# Fitting a nanobody to an IclR-ED domain-containing protein

The target is an IclR-ED domain-containing protein from Halobacteria: MAAGDDIPIGNHTYMHWTSLGKAILAHLSSARRSEIIDQHGLPRGTKRTLTNRNELEDELELIRQQGYATDDEEHLRGVRGVAVPIFDSDQNVVSSIGITGPRTRFQSSYVSKMLKTLEYAKNEIEVQSQYYR

The starting nanobody, numbered sequentially along its chain: QVQLVESGGGLVQAGGSLRLSCGASGTIYNVNRMGWYRQASGKQRELVASINDDDRTHYADSVKGRFTISRDNAKNTVYLQMNSLKPEDTAVYYCKARVYSDDGRKSYWGQGTQVTVSS

Predicted complex (target, then binder):
């Protein structure tokens, strides 16, 4: 998911619905985040969607501190996700990468395993972007 | 309506320890995550530690290795063991519980407990 997209193309998703979108939102400037939210709102996708601005900002602070985002059935019932942000050489967020799957698979041990995989992919992508700015 | 109540705050010398507890005035169902936040005078409230329903924890860098969050699932009670306290840990500490509800996610906040660490 690219950092420049206000709304993902295709299946009518919003950034606050997914781990991919939240990983980007967490690292945008406060001004840029406000523009996105003012333009699109925080529509409800499921009963678990973060639809309150203050609740979302608390979640984004956790994401900034821990270095990854999770989607706990916030886009689709029964589906969880995990994602990490991708930064350019100036430490600006430019995209995110993630993995989604059934809630029953996404227990803590599986999430930890997927995070290791995502961290390796993130490092690979960020090294490549340094050479091809 | 459920209220969270913090206890265990107080005055302590640098290097000392405190244990914060957070309980509910009623029953809380479907807890997603519980956590501790703090707000020092003149500063914004910040996340200190959290624990989710899978027992996955997070700690702010400033407290890693010194603070430990834990919970009692049967009572929806959360604890914060604070060791090796420093004057910069001085703040009002707030407990937060986030739950899933029929109306989406909602949070309950405590009233806060003062922790003061003297040098």
């Amino acid at each position: 998911m690219a950092a420049g997209d206000d709304i993902p193309i295709g299946n009518h998703t919003y950034m606050h619905w997914t781990s991919l979108g939240k990983a980007i939102l967490a690292h945008l400037s406060s001004a840029r985040r406000s523009e996105i939210i003012d333009q699109h709102g925080l529509p409800r996708g499921t009963k678990r969607t973060l639809t309150n601005r203050n609740e979302l900002e608390d979640e984004l602070e956790l994401i900034r501190q821990q270095g990854y985002a999770t989607d706990d059935e916030e886009h689709l019932r029964g589906v969880r996700g995990v994602a990490v942000p991708i930064f350019d050489s100036d430490q600006n967020v430019v995209s995110s990468i993630g993995i989604t799957g059934p809630r029953t698979r996404f227990q803590s041990s599986y999430v930890s395993k997927m995070l290791k995989t995502l961290e390796y992919a993130k490092n690979e992508i960020e090294v490549q972007s340094q050479y091809y700015r | 309506q459920v209220q969270l109540v913090e206890s265990g705050g107080g005055l302590v010398q640098a290097g000392g320890s405190l244990r914060l507890s957070c309980g509910a005035s009623g029953t809380i169902y479907n807890v997603n995550r519980m956590g501790w936040y703090r707000q020092a005078s003149g500063k914004q409230r910040e996340l200190v530690a959290s624990i989710n329903d899978d027992d996955r924890t997070h700690y702010a860098d400033s407290v890693k290795g010194r603070f430990t969050i834990s919970r009692d699932n049967a009572k929806n009670t959360v604890y914060l063991q604070m060791n090796s306290l420093k004057p910069e840990d001085t703040a009002v500490y707030y407990c937060k519980a986030r739950v899933y509800s029929d109306d989406g996610r909602k949070s309950y906040w405590g009233q806060g407990t003062q922790v003061t660490v003297s040098s």

Every structure here is a computed model, and every binding outcome is a prediction rather than a measurement.

## CDR3 and the target's R48 loop

Predicted affinity after D53E, H58S, K96Y and R105G stands far below that of the starting nanobody. Originally, the binder's K96 forms salt bridges with target E55 and D58, while its R105 pairs with target E74 and lies against R48 and L50. Losing those positive charges plausibly hurts, but the variant has no reliable placement on the target, so its contacts are unknown.

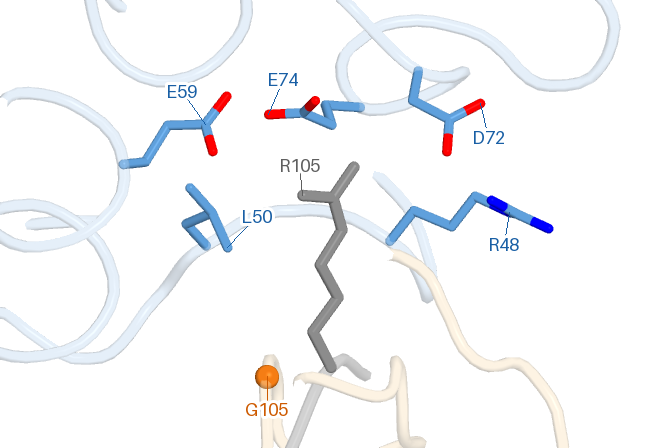
R105G, with the old side chain in gray, the new residue in orange, and target R48, L50, E59, D72 and E74 in blue. The close-ups each come from a single predicted structure, whose polar contacts are dashed; the description keeps to bonds found in a majority of the models.

Making I28D and Y100L probably improves predicted binding. Leucine gives up tyrosine's hydrogen bond to target D72 but rests against K47 as well as R48, and the binder's R105 now pairs with D72. Position 28 has no lasting target contact in either form, and neither swap is tested alone. Both carry forward.

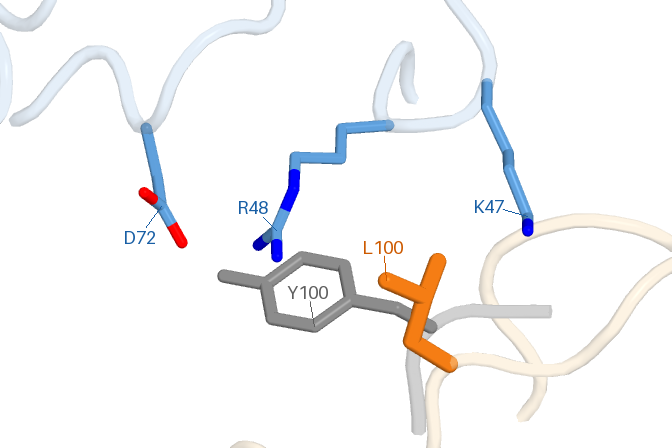
Y100L beside target K47, R48 and D72.

Here's what H58Y, L100T, S101E and S107Y do to the best design so far: they sharply lower its predicted affinity. The binder's Y107 leans on target E55 without serine's hydrogen bonds, its Y58 loses touch with target Q66, and its R56 lets go of target S108. Contacts at positions 100 and 101 hardly change.

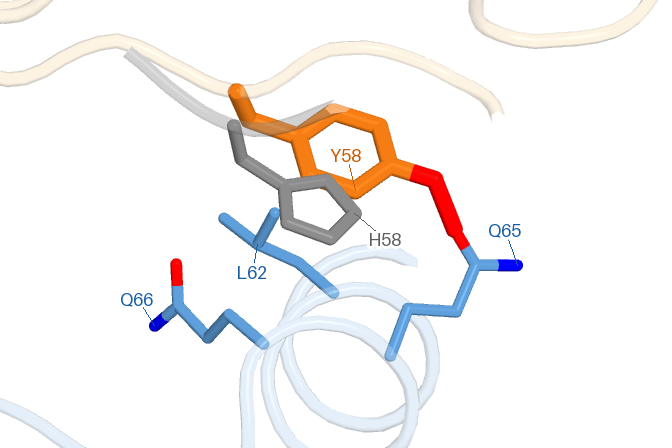
H58Y beside target L62, Q65 and Q66.

Per the model, D102E with G104S probably impairs recognition of the target severely. Before and after, both positions only graze the target around K47. Elsewhere, the binder's R56 loses hydrogen bonds to target S112 and the S108 backbone, and its R105 parts from target D72, which suggests an indirect effect.

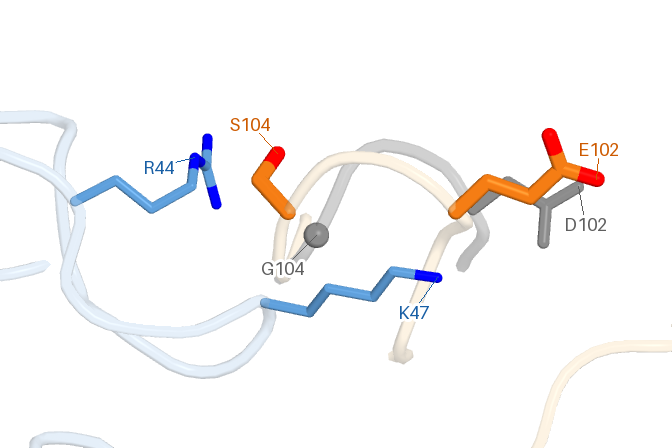
G104S and D102E near target R44 and K47.

## CDR2 and the patch around target S108

I'd call R56S, Y59N and D102V a heavy loser for predicted binding. The binder's R56 hydrogen-bonds to target S108 and S112 and lies along V111, whereas the much shorter serine only brushes S108. The salt bridge from binder D54 to target R80 also goes. Positions 59 and 102 have little contact to lose, making the arginine the likeliest explanation.

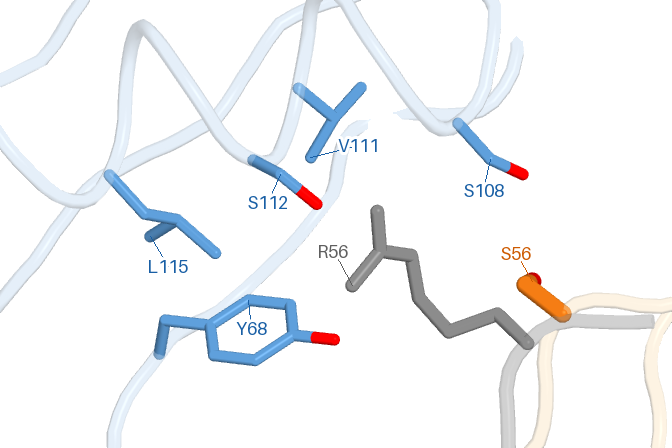
R56S facing target Y68, S108, V111 and S112.

Here's my read on R56H, Y59D, R98F and S107G: probably a loss in predicted affinity. Histidine finds a hydrogen bond to target Y68 but abandons the S108 helix. Phenylalanine touches target E55 yet cannot replace arginine's salt bridges to E55 and E59, and glycine drops serine's hydrogen bonds to E55.

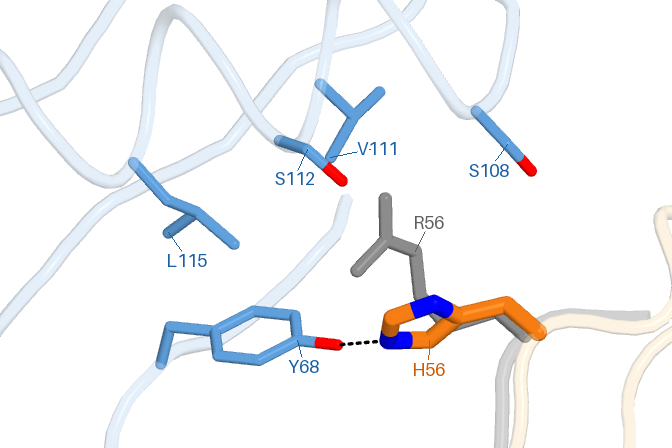
R56H with target Y68, S108, V111 and S112.

Computed affinity after D54H and S107R falls far below that of the best design so far. The swaps remove an aspartate paired with target R80 and a serine hydrogen-bonded to target E55. Arginine might look like a good partner for E55, but no dependable complex emerges to show what either new side chain does.

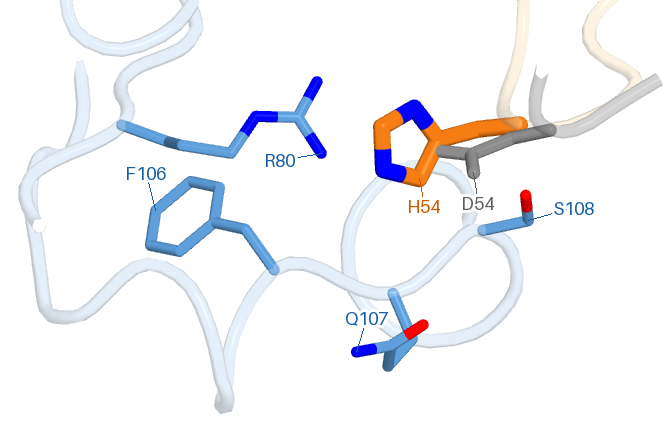
D54H near target R80, F106, Q107 and S108.

## The target helix from D58 to Q66

Combining R33L, S50V and R98I probably impairs modelled binding by a wide margin. Leucine and valine both meet the hydrophobic target L62, but the arginines' salt bridges to target E55 and E59 vanish, and the nanobody shifts. Nonpolar contact seems a poor substitute for charge pairing on this acidic surface.

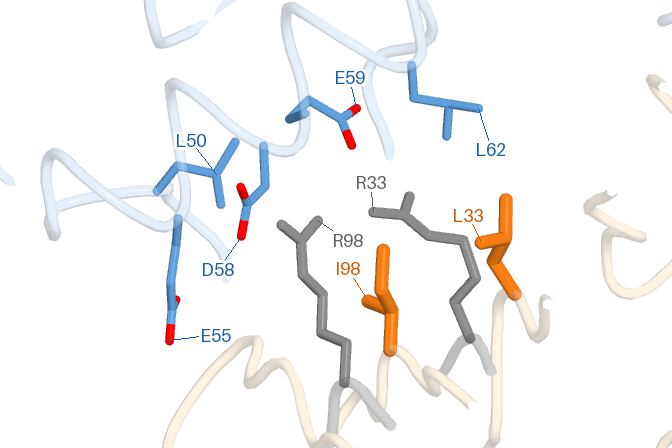
R98I and R33L opposite target E55, D58, E59 and L62.

Here's what M34F, H58S and G104S do to this binder: they raise its predicted affinity. The binder's S58 keeps the hydrogen bond to target Q65 and contact with Q66 while releasing L62, and its framework L47 gains contact with target E61. Perhaps the smaller side chain lets the framework settle against the helix, though its effect isn't isolated.

The binder's F34 makes no stable target contact, and its S104 only skims target R48. The gain comes despite binder D54 losing its salt bridge to target R80. All three swaps carry forward.

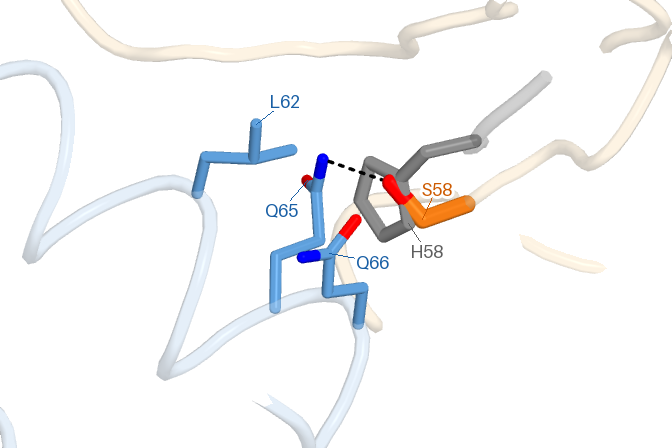
H58S alongside target L62, Q65 and Q66.

## The CDR2 and CDR3 flanks

Per the model, R56I with L100F probably weakens recognition greatly. Isoleucine cannot keep arginine's current hydrogen bond to target Y68, and it loses V111 too. Phenylalanine touches target D72 as well as R48, but the binder's R33 loses its salt bridge to target E59. Position 56 again appears to need reach and a polar tip.

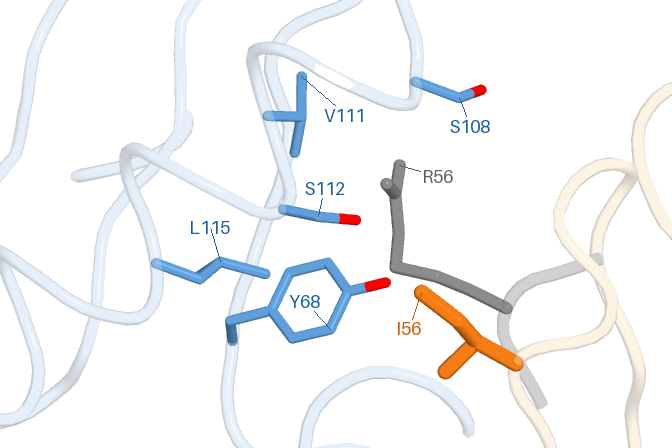
R56I near target Y68, V111 and S112.

I'd call D54E, S58H, D102V and R105K a loser for predicted binding. Glutamate restores the salt bridge to target R80, and histidine regains target L62. Lysine, however, holds only target R48, where arginine also reaches L50 and pairs with E59 and E74. Charge alone may not replace arginine's broad, forked tip.

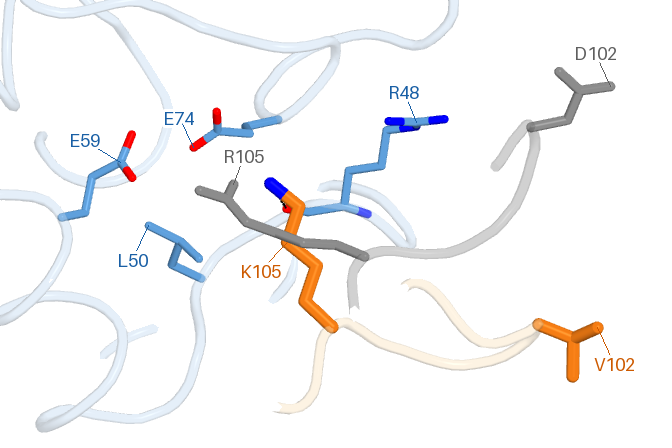
R105K and D102V with target R48, L50, E59 and E74.

Here's my read on Y59F and S104P: probably a large loss in computed affinity. Neither position has more than glancing target contact before or after, yet the nanobody moves and its S58 no longer nestles against target Q65 and Q66. Proline's restricted backbone may reshape CDR3, although the lost tyrosine hydroxyl could also matter.

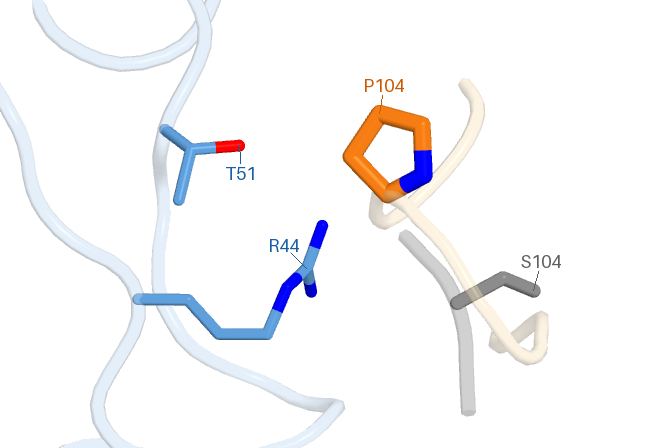
S104P near target R44 and T51, with the old binder laid onto the new pose.

## The acidic patch and its rim

Expected affinity after R33G, S58W, Y59A and R105V stands far below that of the best design so far. Glycine loses target E59 and L62, valine keeps target R48 and L50 but forfeits the salt bridges, and tryptophan lacks serine's hydrogen bond to target Q65. The nanobody repositions, and new pairings of its D53 with target R48 and R80 evidently don't compensate.

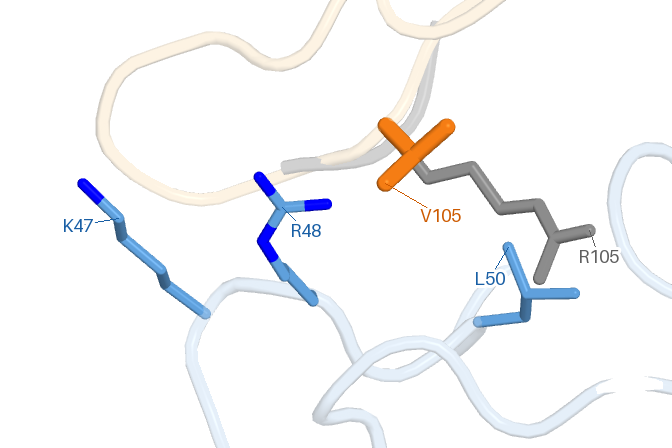
R105V beside target K47, R48 and L50, with the old binder superimposed on the new pose.

Together, R33H, S58Q and R105K probably impair predicted binding badly. The swaps replace both binder arginines that pair with target E59, along with the serine at target Q65. The variant finds no convincing binding arrangement, so weakened charge pairing is only an inference from the old contacts.

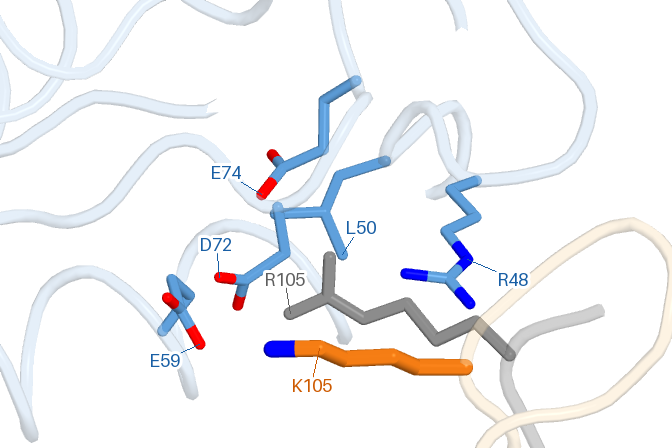
R105K among target R48, L50, E59 and E74, with the variant laid onto the earlier design's pose.

Here's what R56Y, S58M and K96R do to this binder: they cut its predicted affinity steeply. Beforehand, these positions engage target Y68 and V111, Q65 and Q66, and D58, respectively. K96R preserves the charge, but with the variant's placement uncertain, the contacts can't say which swap is responsible.

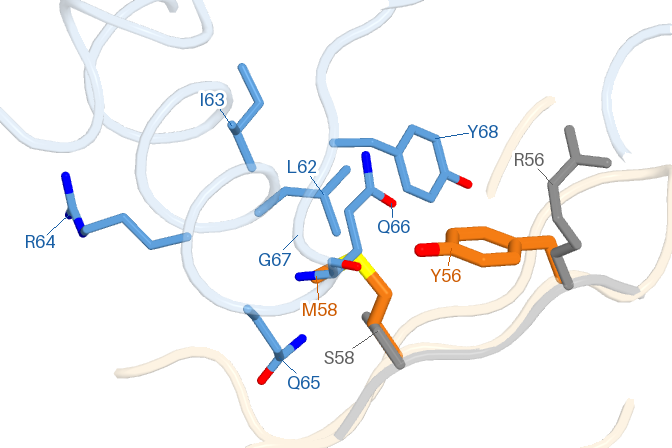
R56Y and S58M near target L62, Q65, Q66 and Y68, with the variant superimposed on the earlier design's pose.

Per the model, V31M, N52D, S101T and D102E probably enhance recognition of the target. Glutamate, one carbon longer than aspartate, forms a salt bridge with target R77, which the old side chain only grazes. Threonine keeps the backbone hydrogen bond to target R48, while positions 31 and 52 have little or no target contact.

The new bridge is a plausible cause, but context seems to matter, since D102E with G104S fares much worse in an earlier background. All four swaps are kept.

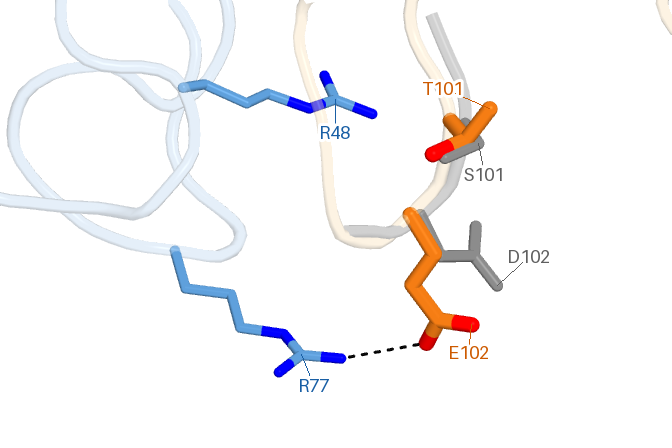
D102E and S101T beside target R48 and R77.

## What this target wants from a binder

The best design overall carries I28D, V31M, M34F, N52D, H58S, Y100L, S101T, D102E and G104S. Its interface is modelled with confidence, and it is predicted to bind far better than the start.

Its sequence: QVQLVESGGGLVQAGGSLRLSCGASGTDYNMNRFGWYRQASGKQRELVASIDDDDRTSYADSVKGRFTISRDNAKNTVYLQMNSLKPEDTAVYYCKARVLTEDSRKSYWGQGTQVTVSS

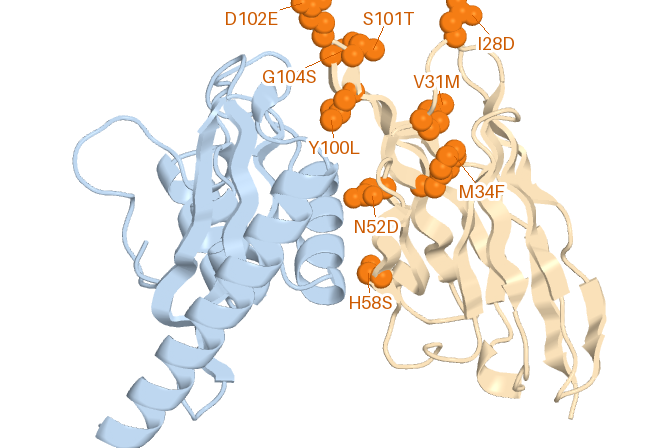
The whole final complex, with the target in pale blue, the binder in pale orange and side chains that differ from the start as orange spheres.

The predictions favor positive side chains facing the target's acidic patch: binder R33 at target E59, K96 at D58, R98 at D72, and R105 at E59 and E74. They also favor a long, polar arginine at binder position 56, reaching target S108, V111 and S112. Every design replacing one of these fares worse, though always with other swaps alongside.

Around that core, the favored binder lays a hydrophobic L47 against target E61, L62 and Q65, with a small, polar S58 at target Q65 and Q66. Its CDR3 rests L100 on target R48 and D72 and offers the acidic E102 and D103 to target R77.

The predictions argue against trading the interface arginines for short or hydrophobic residues, or assuming that lysine can stand in at position 105. More tentatively, they disfavor proline at 104 and bulky residues at 58 or 107.